Let's begin with a tryptophan, the only one in our target, the COMM domain of COMM domain-containing protein 3 from Dictyostelium discoideum. It sits on a strand, and the site extends from the strands onto a long helix lined with leucines. Every structure and binding outcome here is a computational prediction, and none comes from an assay.

Here is the target: HIIDVNWRLDLFMKSNAVEKLNTPVYLINLTTEQEENVKGKVQFAATLDQLQDLVFKLRDAQKQIERSS

And our starting design, an 80-residue minibinder: HEEEDEGTLEGMFRSLIRENSRLLRKLLRYKREAKEEYERSGSKRARRRRRRIRRIMRRVKEAAADLPGPEDLLELLENN

Structure prediction before any mutation:
Amino acid sequence: HIIDVNWRLDLFMKSNAVEKLNTPVYLINLTTEQEENVKGKVQFAATLDQLQDLVFKLRDAQKQIERSS
Amino acid sequence: HEEEDEGTLEGMFRSLIRENSRLLRKLLRYKREAKEEYERSGSKRARRRRRRIRRIMRRVKEAAADLPGPEDLLELLENN
């Protein structure tokens, strides 16, 4: 499965292509390693709110795992 | 310069991505450790822990799948 990812920051800093939407958008590239030397690429576009929501969900997952229930 | 608060916005994106990466790596480590513990002990407790972590990681996958894909971004750009 695609759980082992290498995050790479790709800044969409140029033109502010989202000027029409008045919402900054950030491109997120995930590099996955599914098999030896086979790399997958998954690309997401996200706002700050979506990234923050993902942090909250990951943090919640961490807390649930660390509770030794 | 003054019109774009790029340094602050970039800093916020960079910080959130770094935190997401840190958390994901930690979760993957927990998953690996639980698998190894089950393989070593075979106990019911280790099996339940491994199954619980798999369920939690499935919710993480679903959360990541809700982000818009590149096609949505391309469509926005083409509607210039």
């Amino acid at each position: 499965h695609i759980i082992d990812v290498n995050w790479r920051l790709d800044l969409f800093m140029k033109s502010n292509a989202v000027e029409k939407l008045n919402t900054p958008v950030y491109l997120i590239n995930l590099t996955t390693e599914q098999e030896e030397n086979v790399k997958g690429k998954v690309q997401f576009a996200a706002t700050l709110d979506q990234l923050q929501d993902l942090v909250f969900k990951l943090r919640d997952a961490q807390k649930q795992i660390e509770r030794s229930s | 310069h003054e019109e774009e608060d790029e340094g602050t916005l970039e800093g916020m994106f960079r910080s959130l991505i770094r935190e997401n990466s840190r958390l994901l790596r930690k979760l993957l480590r927990y998953k690996r450790e639980a698998k190894e513990e089950y393989e070593r002990s075979g106990s019911k407790r280790a099996r339940r822990r491994r199954r619980r972590i798999r369920r939690i990681m499935r919710r993480v996958k679903e959360a990541a799948a809700d982000l818009p894909g590149p096609e949505d971004l391309l469509e926005l750009l083409e509607n210039n």

The binder's first helix touches that tryptophan, Trp7, and follows the target helix from Leu48 to Glu66. Its second helix meets target Lys57 through Ile65, and a loop and third helix reach the strands. We mutate only the binder, comparing each mutant with the best design so far, the incumbent.

With Asn80→Asp, the binder is predicted to hold the target about as tightly as before, so the incumbent stays. This terminal asparagine only grazes target Lys20, and the aspartate finds no lasting partner despite its charge. There seems little here to lose.

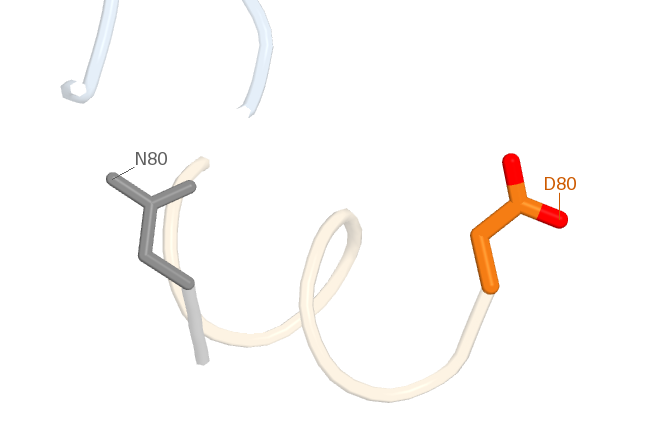
Asn80→Asp, with the old binder laid onto the new pose: the old side chain is gray and the new orange, while target residues, blue in close-ups, are too distant to appear. Each close-up shows one of several predicted models, with close polar atoms joined by dashes; the text goes by what most predictions agree on, which may be fewer bonds.

The takeaway for Leu23→Asp with Arg59→Asn: predicted binding deteriorates, and we keep neither. In the first helix, Leu23 lies against target Leu58 and Arg59. Aspartate hydrogen-bonds to target Gln62 but puts a charge beside Leu58, plausibly at a cost. In the second helix, the binder's own Arg59 gives up its hydrogen bond to target Gln64. The pose shifts too, and we cannot divide the blame.

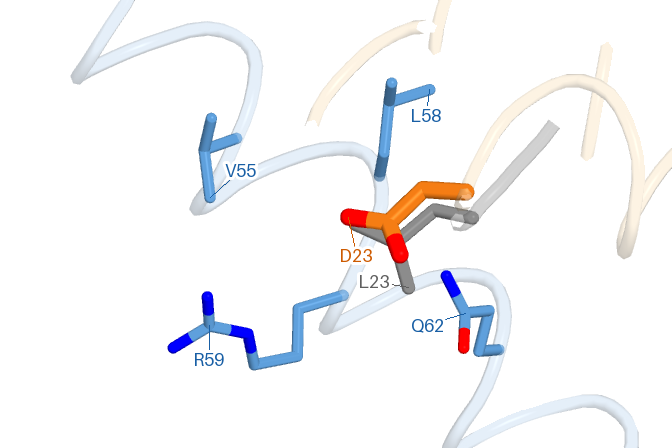
Leu23→Asp beside target Val55, Leu58, Arg59 and Gln62.

Given Tyr30→Asn, Pro68→Trp and Leu76→Phe, modelled binding drops, and the incumbent stands. First-helix Tyr30 rests on target Ile65 and hydrogen-bonds to Glu66; the shorter asparagine keeps Ile65 but bonds to Gln62 instead. The loop tryptophan touches target Val25 and Ala45 without the proline's backbone hydrogen bond to Ala45. The third-helix phenylalanine loses target Leu21 and merely brushes Leu27. Any of these losses could matter.

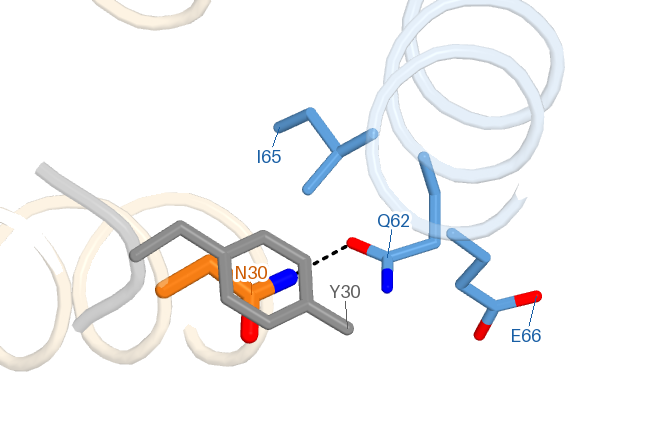
Tyr30→Asn with target Gln62, Ile65 and Glu66.

As for Phe13→Ala with Leu23→Ile, this mutant is expected to bind more tightly, and it becomes the incumbent. Both mutations lie in the first helix. Phe13 touches target Tyr26, Thr47, Leu48 and Leu51, whereas alanine retains only Tyr26. Isoleucine preserves the packing against target Leu58 and Arg59. Elsewhere, binder Ile17 reaches target Leu51. Perhaps removing the ring lets the helix settle, but neither mutation is tested alone.

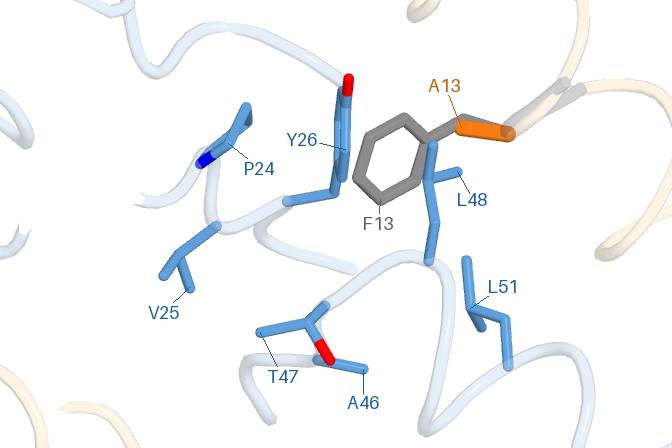
Phe13→Ala among target residues including Tyr26, Thr47, Leu48 and Leu51.

Here's the takeaway for Ala13→Met, Ile23→Leu and Pro70→Asn: computed binding holds roughly steady, so the incumbent remains. Methionine regains target Leu48 and Leu51, and leucine adds Gln62, while the third-helix asparagine loses the proline's contact with Gln43. Binder Asn20 also loses a hydrogen bond to the backbone of target Leu51. Gains and losses may cancel, and alanine is apparently not the only workable choice at binder position 13.

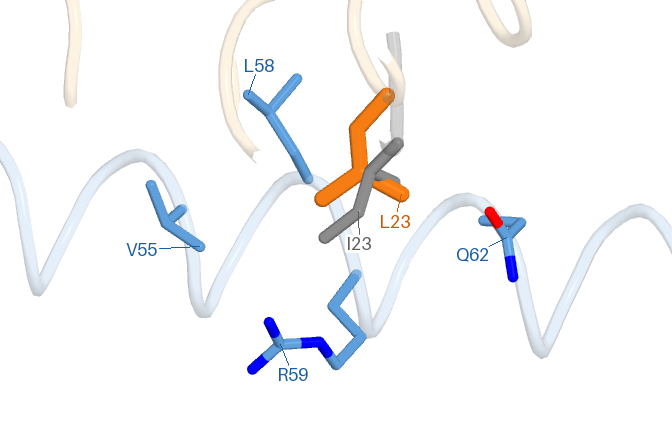
Ile23→Leu near target Val55, Leu58, Arg59 and Gln62.

Predicted binding, given Leu16→Tyr, Arg59→His and Leu67→Met, stays about level, and none goes forward. The first-helix tyrosine keeps target Leu51 and Gln52, adds Leu48 and Val55, and hydrogen-bonds to Gln52. Histidine loses what is by now a faint contact with target Gln64, and the loop methionine trades target Phe44 for Leu54. A broader footprint at one position need not improve the whole design.

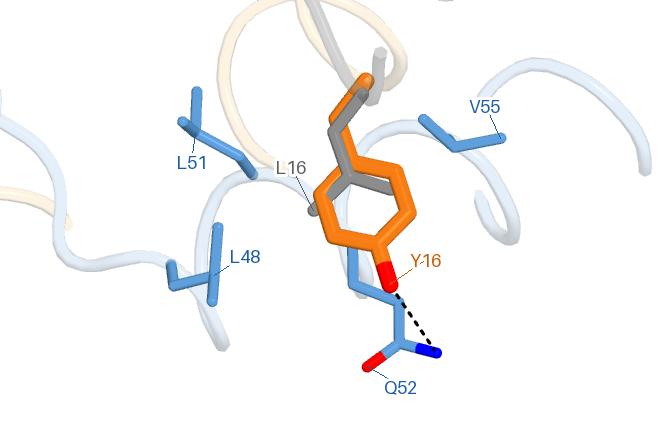
Leu16→Tyr with target Leu48, Leu51, Gln52 and Val55.

With Ile17→Thr, Ser21→Ile and Gly69→Phe, the binder is predicted to bind far more tightly, and all three join the incumbent. Here the first helix faces the strands. Ser21 touches only target Trp7, while isoleucine spans Val5, Trp7 and Leu30, a hydrophobic patch that should suit it. The smaller Thr17 keeps target Trp7 and Ile28, releasing Leu9 and Leu51. In the loop, Phe69 only skims the target, around Phe12 and Phe44. Ile21 is a tempting explanation, but the gain belongs to the set.

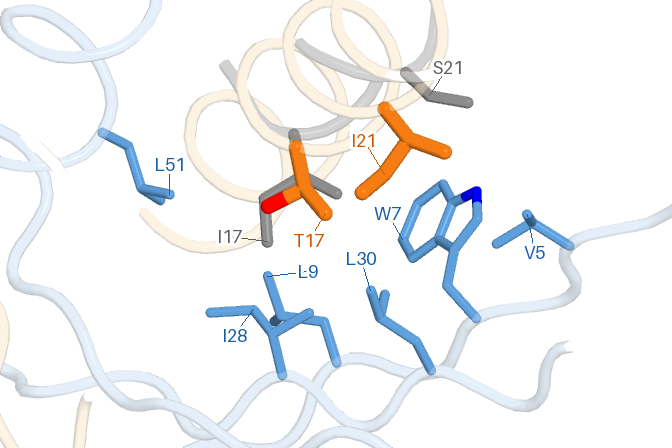
Ile17→Thr and Ser21→Ile with target Val5, Trp7, Leu9, Ile28, Leu30 and Leu51.

The verdict on Thr17→Ile alone: modelled binding deteriorates, so threonine stays. Isoleucine holds target Trp7 and Ile28 and adds Tyr26 and Leu51, yet binder Met12 and Leu16 lose target Leu48, and binder Glu19 loses Val55. This reversal isolates a contribution from threonine. In this setting, the larger side chain may nudge the helix away from its other partners.

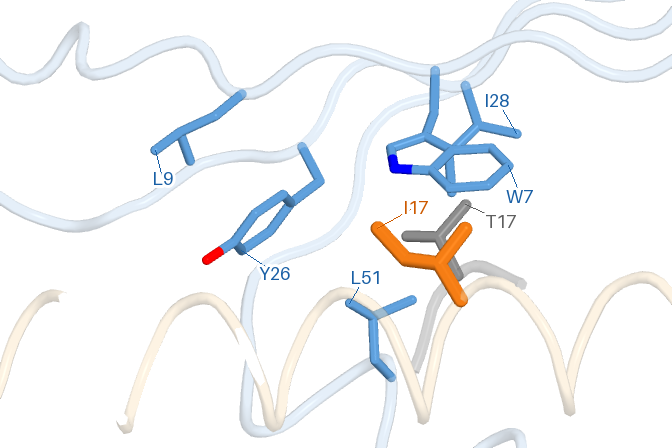
Thr17→Ile among target Trp7, Leu9, Tyr26, Ile28 and Leu51.

Given Arg14→Val, Arg32→Phe and Leu76→Val, computed binding falls, and we set this mutant aside. In the first helix, Val14 swaps glancing contacts with target Trp7 and Leu9 for Met13, and Phe32 extends from target His1 onto Ile2 and Ile3. Binder Leu76 now rests on target Ile2 and Val42, but valine reaches only Val42. Binder Thr17 also leaves Trp7. The lost packing may outweigh the new, though no single cause is isolated.

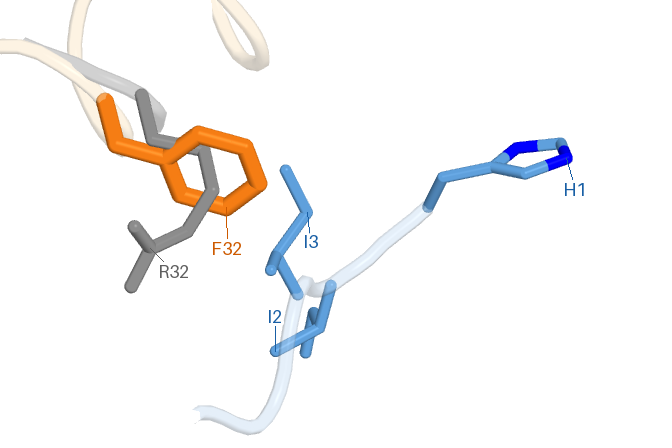
Arg32→Phe beside target His1, Ile2 and Ile3.

As for Ile53→Val, the mutant is expected to bind much like the incumbent, which we retain. Either side chain reaches from the second helix to target Ile65, suggesting that this hydrophobic contact can spare a methyl group.

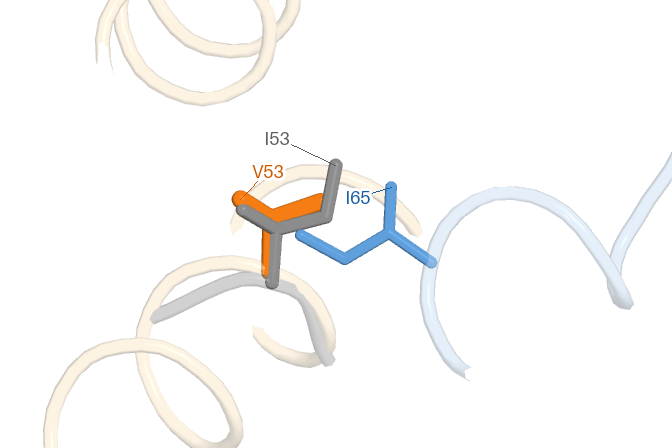
Ile53→Val next to target Ile65.

The takeaway for Lys26→Tyr, Leu27→Tyr and Asp72→Ile: predicted binding deteriorates sharply, and we keep none. In the first helix, Tyr26 retains target Gln62 and adds Ile65. Leu27 nestles against target Leu58, Ala61 and Gln62; the bulkier tyrosine reaches Ile65 and hydrogen-bonds to the target backbone. In the third helix, isoleucine stays on target Val42 but lacks the aspartate's hydrogen bond to the Gln43 backbone. Binder contacts with target Leu48 and Trp7 are disturbed too. Crowding, the missing bond, or both could be responsible.

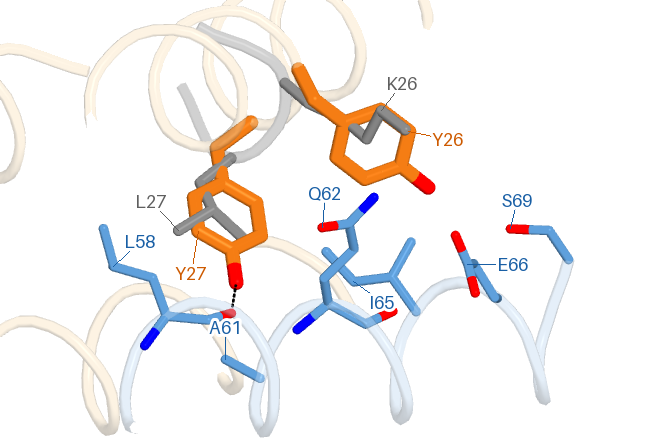
Leu27→Tyr and Lys26→Tyr with target Leu58, Ala61, Gln62, Ile65, Glu66 and Ser69.

Modelled binding, given Arg32→His, rises slightly, and histidine enters the incumbent. Both side chains touch target His1, and binder Arg25 gains a salt bridge with target Asp4. That might help, but the direct contact does not explain the small gain.

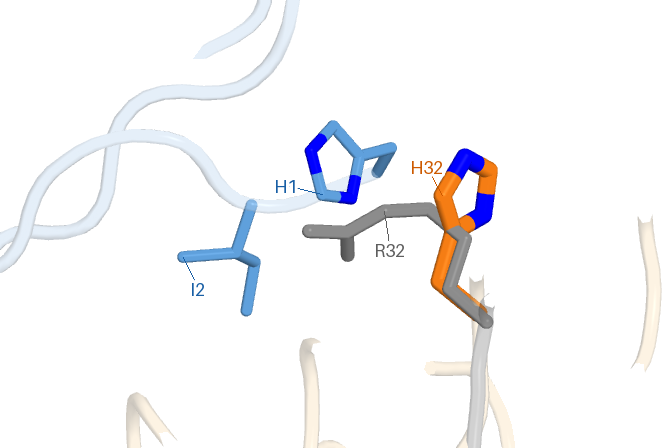
Arg32→His beside target His1 and Ile2.

With Leu9→Val, Asp66→Tyr and Asn80→Trp, the binder is predicted to bind more loosely, leaving the incumbent in place. First-helix position 9 hardly meets the target either way. The second-helix tyrosine settles against target Gln50 and hydrogen-bonds to Asp53. Binder Asn80 by now touches target Ile2 and hydrogen-bonds to Gln34; tryptophan exchanges these for Ile3, Asp4 and Val5. Meanwhile, binder Thr17 and Arg18 lose Trp7, so the added rings may come at the expense of the existing fit.

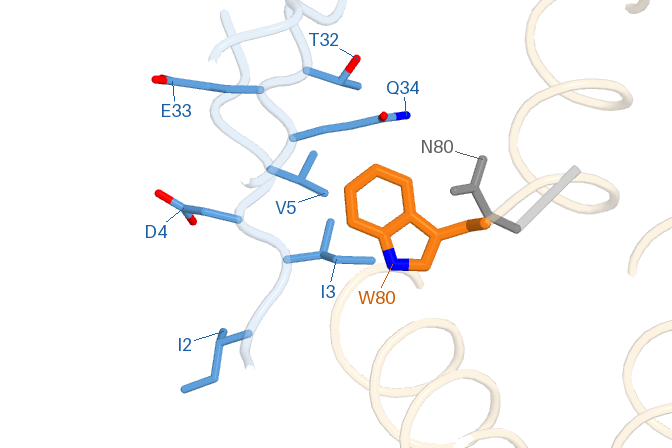
Asn80→Trp among target residues including Ile2, Ile3, Asp4, Val5 and Gln34.

The verdict on Asp72→Gln: computed binding deteriorates greatly, so aspartate stays. Glutamine still touches target Val42, but the hydrogen bond to the Gln43 backbone disappears, and binder Thr17 leaves target Trp7 and Ile28. Isoleucine loses the same bond, which suggests that a short carboxylate anchors this region in a way that neither a hydrocarbon nor a longer, neutral amide does.

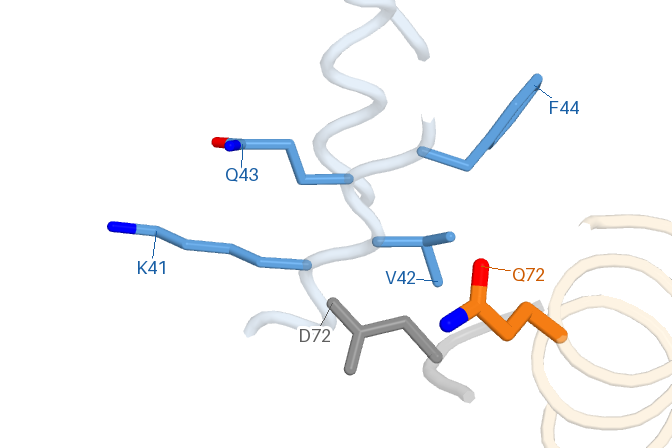
Asp72→Gln with target Lys41, Val42, Gln43 and Phe44.

Our best design therefore carries Phe13→Ala, Ile17→Thr, Ser21→Ile, Leu23→Ile, Arg32→His and Gly69→Phe. It is predicted to bind far better than the starting design, and its interface is modelled with confidence.

Here is its sequence: HEEEDEGTLEGMARSLTRENIRILRKLLRYKHEAKEEYERSGSKRARRRRRRIRRIMRRVKEAAADLPFPEDLLELLENN

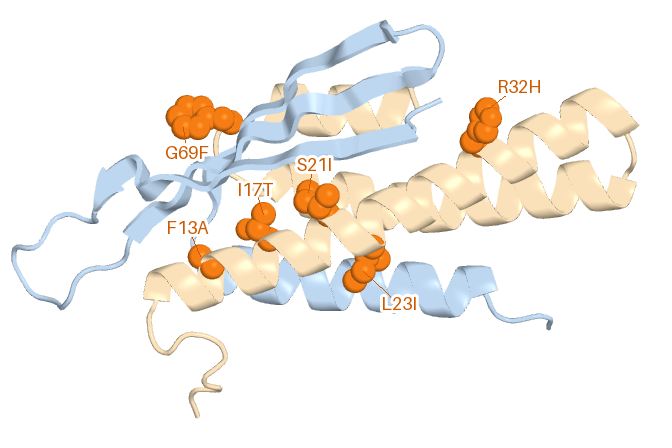
The final complex, with the target pale blue, the binder pale orange, and side chains that differ from the start as orange spheres.

So what does this target want? Around its Trp7, the predictions favor a compact threonine at binder position 17, in a design with hydrophobic Ile21 alongside. Along the target helix, they favor aliphatic side chains such as binder Leu16, Ile23, Leu27 and Ile56, covering target Leu48 through Ile65. Polar links accompany that packing: binder Asn20 to the target backbone, Glu19 to target Arg59, and Tyr30 to target Glu66. On the strands, they strongly favor binder Asp72 bonding to the backbone of target Gln43, while binder Pro68 and Arg25 hold the backbone at Ala45 and Ile3.

Binder position 53 accepts valine or isoleucine, position 13 needs no more than alanine, and position 32 slightly prefers histidine to arginine. The predictions argue against replacing Asp72 or restoring Ile17 and, less certainly because other mutations came along, against a charge at position 23 or tyrosines at 26 and 27. Be wary of any new contact that comes with pulling the first helix off the target's tryptophan.